Interviewer: Let's have the two sequences first. The target is a DinB family protein from a Gemmatimonadaceae bacterium, possibly one domain of it.

Target: MRQRLTELLEYMDAARERLLATVAPANATIAGIQPRDGQWSVLQNLAHLAIVEQGVARVVARSVEWAKTHGIGPEESDTSILSTLDAYSMEAATRKMVAPAIVTPSGEATLDELLASLASSRTALRAAYEAGDGLDLCAVKRQHLSLGELNLYQWGLFVAQHELRHRKQIERTMKDVTERCVECAPIV

Starting binder, 65 residues: MSFFSSDLTEFDAVLIAYLEFMDIHWDEFFEEIYDNGGYTPEEARKVIERFMKSFRKYLKEYLGR

Predicted complex (target, then binder):
């Protein structure tokens, strides 16, 4: 596997390890509870991440298939791609929008089911990138909702960084819920 | 992990709809731009502009305006 793709997949795996470590203390009681600030529960965050990763896996898979038939040349650089997706302010990209209930992640799936969904979406995303091994993925660009045109390495960086942002939200949610949950009170 | 503020929940709600819209309209916007000689920077920009306009119209109808 070429160096840049190895680097990308390792970055995604490191993000996933951090996410799973953050979720590990959760149980069925904690995972389903929404925090006081009206943000998503642990389950809602995980469901959202799985759906987004699966959606990006489709974008990457279709884009790699396109590249194989449209003269996209071989990858010839091994320089790091980790810094190529600069921080963007969401204020510069989009207005604040209120989501209807049908785009809000359902909280009906269990924690174990959502962890399995995340494993499945990661398998799909990895397979999509592996099908593109050896191609100049920097030359293949697709419009992102708020970040402009991203090359295929940058789409994977987005998945990992979006996942780490939701890891922080999960961490905050778990802290809020455990401070309020009688069942989670310390046993002295 | 500096790309996004943890407080941008409206972006998250729309992101799923966007990825679905890309998938549904893939052949119209992403194959055409690269297959039919629309690969100049100007032509690519025009197709992307039409795609984003179509998505914003879809999103308004989907969200109940």
């Amino acid at each position: 596997m070429r160096q840049r793709l190895t680097e990308l997949l390792e970055y995604m795996d490191a993000a996933r390890e951090r996410l799973l470590a953050t979720v590990a203390p959760a149980n069925a009681t904690i995972a389903g509870i929404q925090p006081r600030d009206g943000q998503w529960s642990v389950l809602q965050n995980l469901a959202h991440l799985a759906i987004v990763e699966q959606g990006v896996a489709r974008v990457v898979a279709r884009s790699v298939e396109w590249a194989k038939t449209h003269g996209i040349g071989p990858e010839e650089s091994d320089t790091s791609i980790l810094s190529t997706l600069d921080a963007y302010s969401m204020e510069a990209a989009t207005r604040k929008m209120v989501a209807p209930a049908i785009v809000t992640p359902s909280g009906e799936a269990t924690l174990d089911e959502l962890l399995a969904s995340l494993a499945s979406s990661r398998t799909a995303l990895r397979a999509a990138y592996e099908a593109g091994d050896g191609l100049d993925l920097c030359a293949v660009k697709r419009q992102h909702l708020s970040l402009g045109e991203l090359n295929l390495y940058q789409w994977g960086l987005f998945v990992a960084q979006h996942e780490l942002r939701h890891r922080k939200q999960i961490e905050r949610t778990m802290k809020d819920v455990t401070e309020r949950c009688v069942e989670c009170a310390p046993i002295v | 992990m500096s790309f996004f503020s943890s407080d941008l929940t409206e972006f998250d709600a729309v992101l799923i709809a966007y990825l679905e819209f890309m998938d549904i309209h893939w052949d119209e916007f992403f194959e055409e731009i690269y297959d039919n000689g629309g690969y100049t920077p100007e032509e690519a920009r025009k197709v992307i502009e039409r795609f984003m306009k179509s998505f914003r119209k879809y999103l308004k109808e989907y969200l109940g305006r």

Where does the binder sit?

Designer: On a groove between target helices, lined by H48, V52, V56 and V59 on one side and F158, H162, R165 and H166 on the other. Beside it run a strand edge, K141 to Q143, and a loop, H144 to S146. The binder's long first helix fills the groove, and its second helix leans on the strand and loop. The groove is oily in the middle, with charged arginines and histidines around it. Every structure and every outcome we discuss is a model's prediction, not a laboratory measurement.

Interviewer: Round 1 pairs two mutations on helix 1, D12N and L19F. What do the old residues do?

Designer: The binder's D12 forms a salt bridge with target R165, hydrogen-bonds to H162 and H166, and lies against W40 and H48. L19 sits among V52, G55 and V56. With both changed, computed binding goes down sharply, and the model offers no pose it trusts, so new contacts can't be read. The working design stays as it is. Asparagine has no charge to pair with R165, which may matter, but the larger F19 could also contribute.

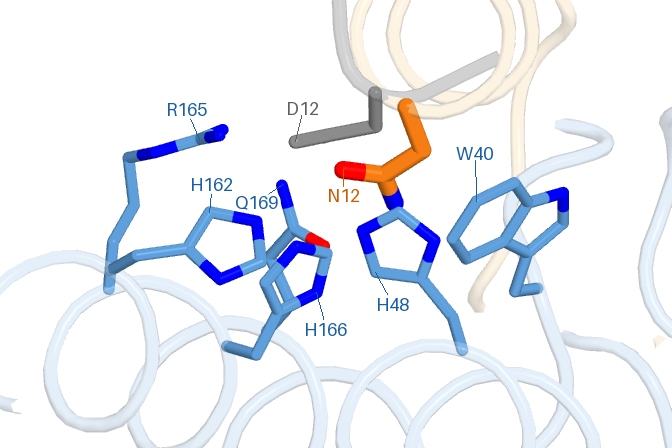
D12N on the binder, old side chain gray and new one orange, laid onto the earlier pose near target residues W40, H48, H162, R165 and H166 in blue. Dashes in these pictures mark polar contacts in a single prediction; the text counts only contacts that most of the models share.

Interviewer: Round 2 is a single mutation, T9A, also on helix 1.

Designer: T9 makes only slight contact with target Q169. The prediction puts the variant level with the working design, which is kept. A9 now rests against M97 and V98, while D12 loses its packing on H166 and L63 its packing on P100. Small gains and losses may simply offset each other.

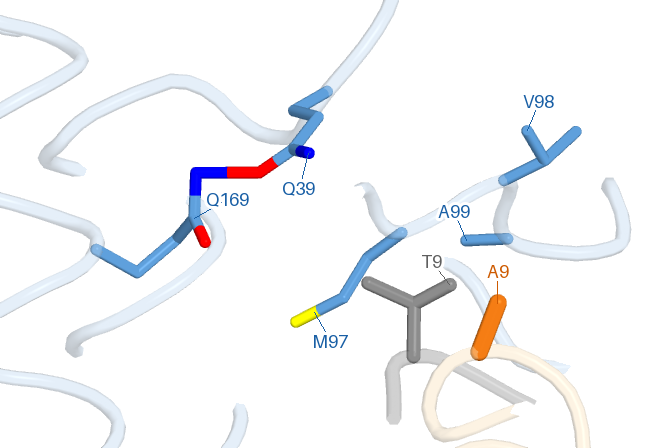
T9A on the binder, with target residues Q39, M97, V98, A99 and Q169.

Interviewer: Round 3 returns to position 12 with D12F alone. Could an aromatic ring suit W40 and H48?

Designer: It would have to make up for the salt bridge to R165 and the hydrogen bonds to H162 and H166. By the model, this variant is far less likely to bind, and again there is no trustworthy pose. The working design is unchanged. Since nothing else is altered, the drop belongs to this mutation. Phenylalanine is neither charged nor polar, so it probably can't answer those target groups.

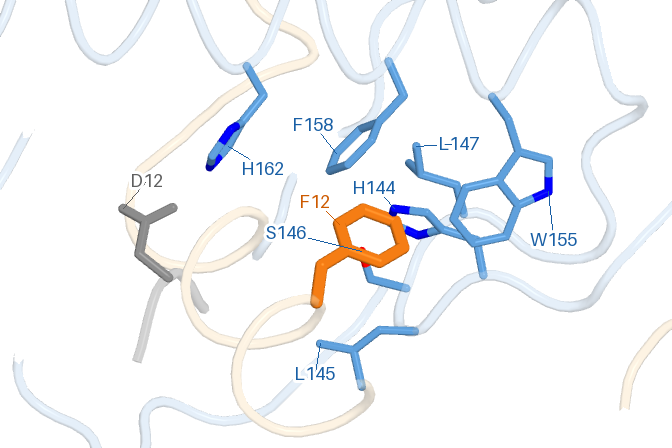
D12F on the binder, laid onto the earlier pose, with target residues H144, L145, F158 and H162 among those drawn.

Interviewer: Round 4 combines S2F, in the loop before helix 1, with D23Y, in the middle of that helix.

Designer: S2 has no steady contact with the target. D23 forms salt bridges with two target arginines, R58 and R62. The pair comes out behind in the prediction, so neither mutation is carried forward. F2 still finds nothing to touch, Y23 keeps only packing against R58, and F30 loses its contact with R142. The likely reason is the missing negative charge beside two positive ones, though the mutations aren't tested apart.

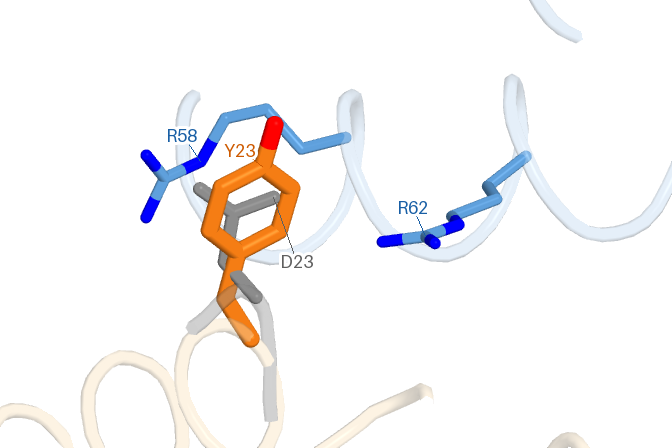
D23Y on the binder, with target residues R58 and R62.

Interviewer: Round 5 is Y18W, one aromatic for another on helix 1.

Designer: Y18's side chain hydrogen-bonds to the backbone of target Q143, and its ring packs on Q143, H144 and L145. Computed binding goes down with tryptophan, and the working design keeps its tyrosine. W18 still packs on the same three residues, but the hydrogen bond is gone. F11 also loses L145, and helix 2 loses contacts with Q143 and E149. The missing hydrogen bond is a plausible cause, since the aromatic packing survives.

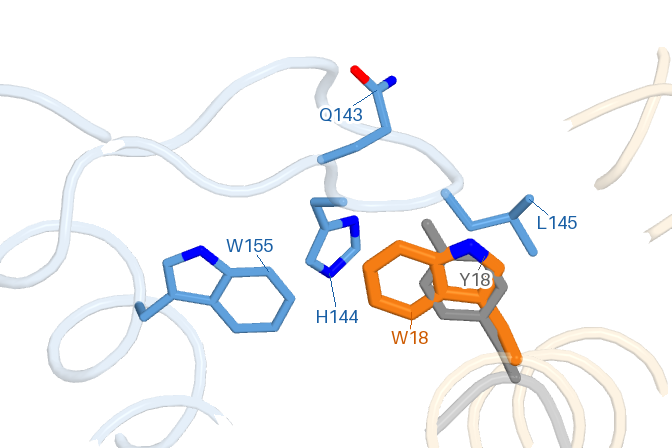
Y18W on the binder, with target residues Q143, H144, L145 and W155.

Interviewer: Round 6 makes three changes: S2I, L8V and Y18M. What is at stake at position 8?

Designer: L8, near the start of helix 1, packs on target M90. S2 is still without a contact, and Y18 has the role just described. The trio is less likely to bind, by the model, and is dropped. The binder shifts: V8 now meets W40, M97 and A99, and M18 touches H144, L145 and W155 without the bond to Q143. Methionine can't replace tyrosine's hydroxyl, which may explain part of the fall, but the three mutations can't be separated.

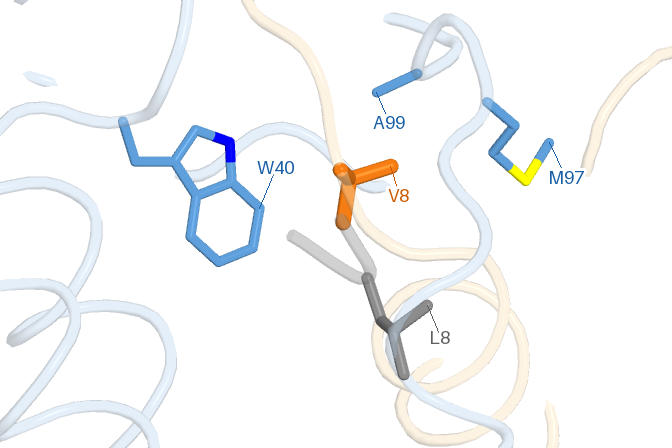
L8V on the binder, the old binder laid onto the new pose, with target residues W40, M97 and A99.

Interviewer: Round 7 is F3Y, in the loop ahead of helix 1.

Designer: F3 has no steady partner on the target. The result is a tie, so the working design stands. Y3 finds no partner either, although the pose moves a little and D12 loses its packing on H166. A side chain that touches nothing before or after would be expected to matter little.

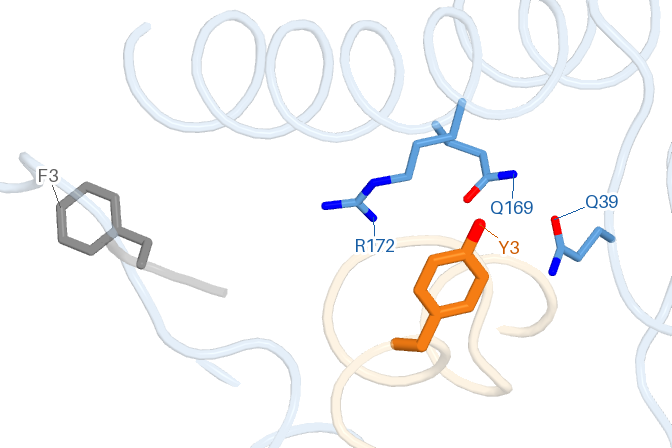
F3Y on the binder, the old binder laid onto the new pose, with target residues Q39, Q169 and R172.

Interviewer: Round 8 touches both helices, with M22T on the first and F55I on the second.

Designer: M22 packs on target V59 and W155, and F55 on L145. Together the mutations send computed binding down steeply, with no reliable pose to inspect, and both are discarded. Threonine is smaller and more polar than methionine, a doubtful match for V59 and W155. F55I gives up an aromatic ring at the same time, so the blame can't be assigned.

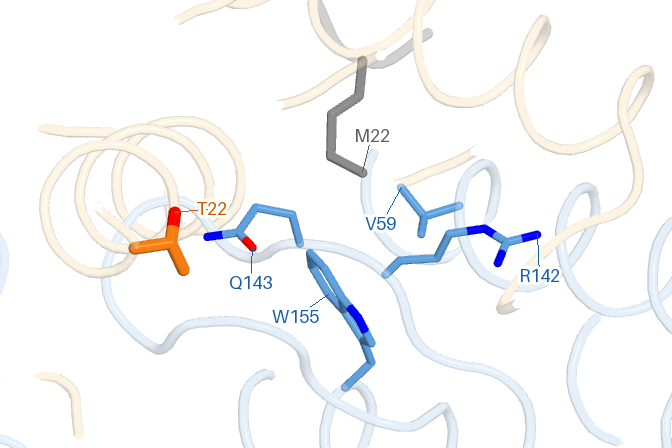
M22T on the binder, laid onto the earlier pose, with target residues V59, R142, Q143 and W155.

Interviewer: Round 9 tries D12H with E31A. Histidine can at least hydrogen-bond.

Designer: It can, but D12 also brings a negative charge to R165. E31, near the end of helix 1, only grazes W66. The pair lands far behind in the prediction, its pose is not trusted, and the working design remains. Histidine can't supply the negative charge, which fits the result, though E31A has not been tested by itself.

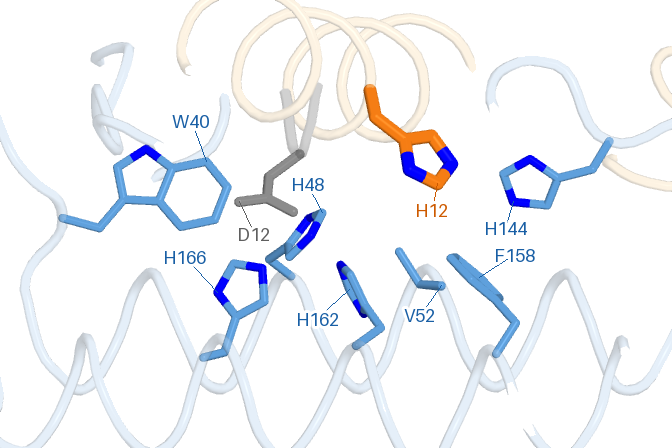
D12H on the binder, with target residues W40, H48, F158, H162 and H166 among those drawn.

Interviewer: Round 10 has three mutations on helix 1: T9A again, now with V14A and F30S. All three shrink a side chain.

Designer: V14 packs on target M97 and L145, F30 on R142, and T9 grazes Q169. This trio comes out ahead in the prediction, so all three mutations enter the working design. Yet the contacts get thinner: A9 has no steady one, A14 only brushes L145, and S30 only brushes W66 and R142. The pose shifts, and D23's backbone gains a hydrogen bond to R62. These contacts don't explain the gain. T9A alone made no difference earlier, but that doesn't settle how the three share the credit.

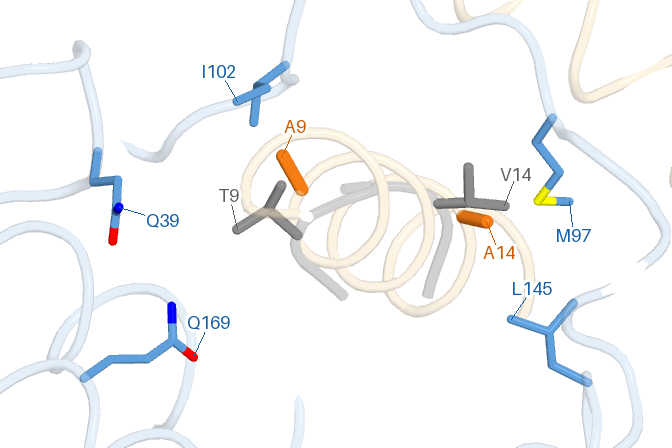
T9A and V14A on the binder, with target residues Q39, M97, I102, L145 and Q169.

Interviewer: Round 11, on that updated design, is L19I.

Designer: L19 packs on V52, G55 and V56 in the oily part of the groove. The model sees no real difference, and leucine stays. I19 keeps V52 and G55 but loses V56, and D23's backbone loses its bond to R62. Both side chains are oily and equal in size, which fits so small an effect.

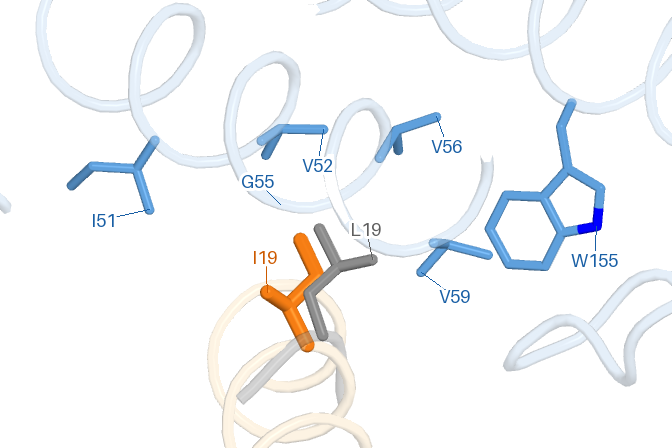
L19I on the binder, with target residues I51, V52, G55, V56 and V59 among those drawn.

Interviewer: Round 12 spreads out: A14M on helix 1, D35H in the loop between the helices, and M52E on helix 2.

Designer: A14 brushes L145, D35 hydrogen-bonds to and packs on H70, and M52 packs on Q143 and L145. With all three changed, the binder is much less likely to bind, by the model, and the working design is kept. M14 does gain packing on M97 and L145, but H35 only grazes W66 and E52 only grazes Q143. Y34 also loses its hydrogen bonds to Q143's backbone and to E149. Putting a charged glutamate where an oily side chain met L145 is one likely problem, but the three aren't separated.

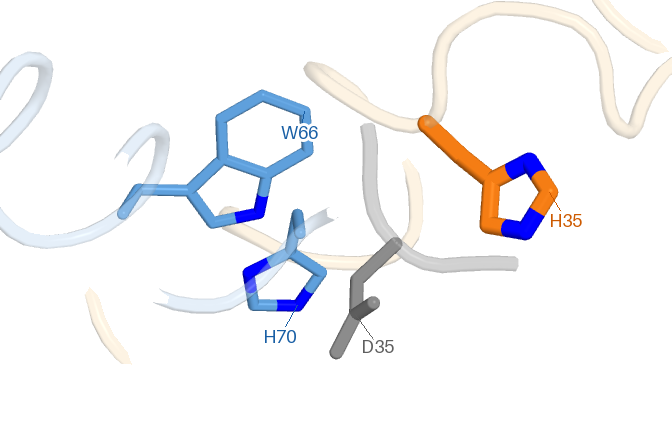
D35H on the binder, with target residues W66 and H70.

Interviewer: Round 13 pairs D12Y with Y34R, near the end of helix 1.

Designer: D12 still holds R165 and H166 and packs on W40 and H48. Y34 packs on W66, K141 and R142, and hydrogen-bonds to Q143's backbone and to E149. Computed binding drops a long way, without a dependable pose, and neither mutation is kept. Tyrosine loses the negative charge facing R165, and arginine puts a positive charge near K141 and R142. Either could hurt.

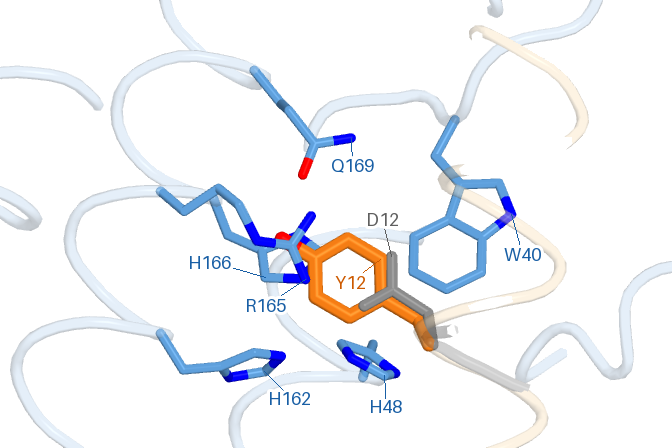
D12Y on the binder, laid onto the earlier pose, with target residues W40, H48, H162, R165 and H166 among those drawn.

Interviewer: Round 14 is A44K, on helix 2.

Designer: A44 has no steady contact with the target. With lysine there, computed binding goes up, and K44 joins the working design. It forms a salt bridge with target E149, while D23's backbone loses its bond to R62. As the only mutation, A44K earns the gain, and the pairing of opposite charges is the likely reason.

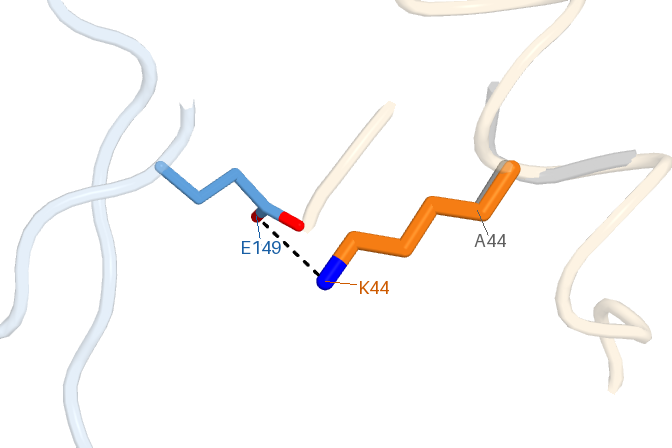
A44K on the binder, with target residue E149.

Interviewer: Round 15 enlarges L8 and L63 to phenylalanine and adds I48M: L8F, I48M and L63F.

Designer: L8 now packs on A93, I48 on helix 2 packs on Q143 and E149, and L63, near the binder's end, has no steady contact. The prediction places the trio behind, so the working design is unchanged. The pose shifts: F8 reaches E91, T94 and R165, M48 keeps only Q143, F63 touches nothing, and M52 loses Q143. Weaker packing by helix 2 may contribute, but no single mutation can be blamed.

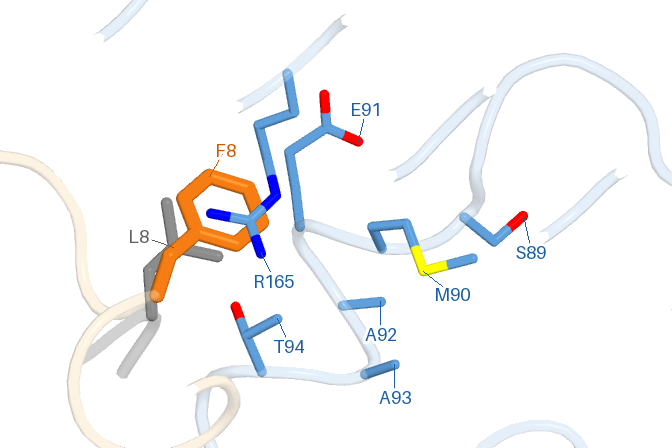
L8F on the binder, with target residues E91, A93, T94 and R165 among those drawn.

Interviewer: Round 16 is S6F, at the start of helix 1.

Designer: S6 has no steady contact. The variant is about as likely to bind as before, by the model, and serine stays. F6 does pack on L145, and F11 picks up H144. The contacts don't show why this added packing brings no benefit.

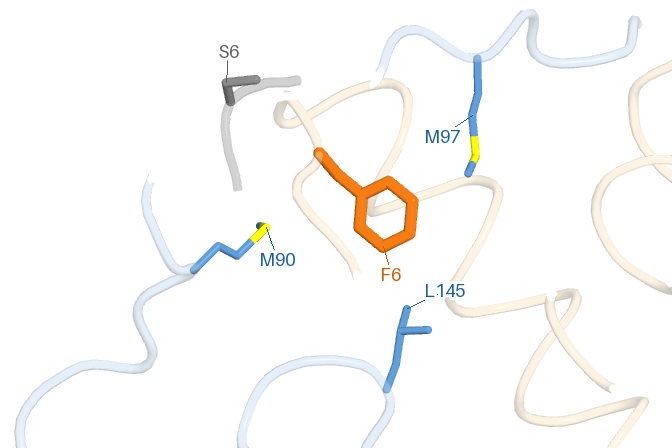
S6F on the binder, the old binder laid onto the new pose, with target residues M90, M97 and L145.

Interviewer: Round 17 brings back two positions from helix 1, as M22L and E31A.

Designer: M22 packs on V59 and W155, while E31 now has no steady contact. The pair comes out ahead, and both mutations are carried forward. L22 only brushes V59 and R62, A31 touches nothing, and D35 loses its hydrogen bond to H70. So the contacts don't account for the gain, and the two mutations can't be ranked. Leucine does at least keep position 22 oily, as threonine did not.

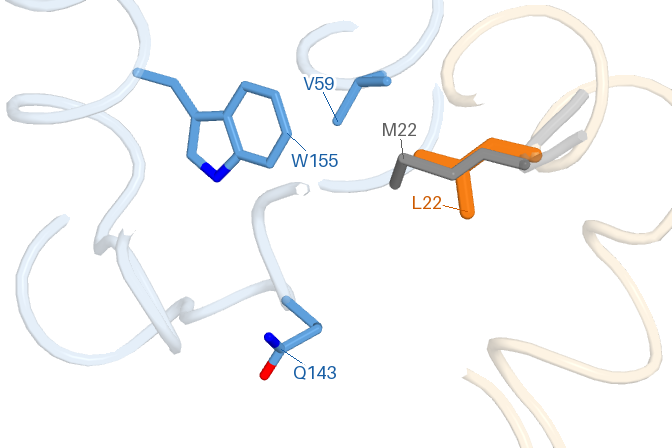
M22L on the binder, with target residues V59, Q143 and W155.

Interviewer: Round 18 is K44N, at the helix 2 position where lysine replaced alanine.

Designer: K44 holds its salt bridge to E149. Asparagine makes the binder less likely to bind, by the model, so lysine stays. N44 only grazes E149, even though D35 regains its hydrogen bond and packing on H70. Asparagine is polar but uncharged, so the lost charge pairing is the natural explanation.

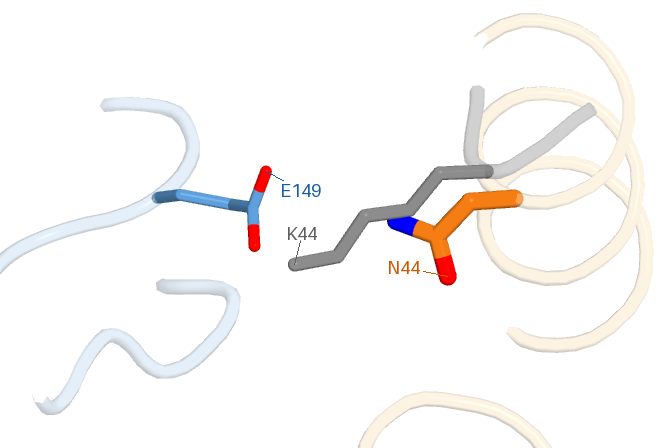
K44N on the binder, with target residue E149.

Interviewer: Which design is the overall best, then?

Designer: The one from round 17, which carries T9A, V14A, M22L, F30S, E31A and A44K. Its computed binding is far above the start's, and the model is confident of its interface.

Final design: MSFFSSDLAEFDAALIAYLEFLDIHWDEFSAEIYDNGGYTPEEKRKVIERFMKSFRKYLKEYLGR

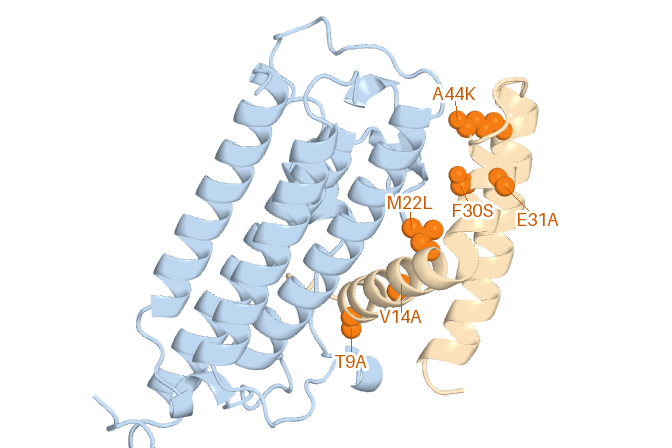
The whole final complex, target pale blue and binder pale orange, with the side chains that differ from the start as orange spheres.

Interviewer: What does this target want from a binder?

Designer: The predictions favor a negative charge at binder position 12, facing R165, H162 and H166. Asparagine, phenylalanine, histidine and tyrosine all do far worse there, and phenylalanine does so alone. Position 23 also seems to want its acid, near R58 and R62, though its one test came with a second mutation. Position 44 wants a positive charge for E149: lysine beats both alanine and asparagine in single tests.

Position 18 favors tyrosine, which both packs and hydrogen-bonds to Q143's backbone. Tryptophan loses that bond and falls behind, and so does methionine, in company. Position 19 needs an oily side chain, and leucine and isoleucine serve equally well. Position 22 accepts leucine, while threonine appears only in a failing pair.

L15 and I16 fill the oily groove and F55 packs on L145. L15 and I16 are never varied, and F55 is varied only in that same failing pair, so their importance is inferred from contacts.

What to avoid is losing the charges that face R165 and E149, or assuming that more contact means better binding. Smaller side chains at 9, 14 and 30 come out ahead together, and extra packing from F6 adds nothing.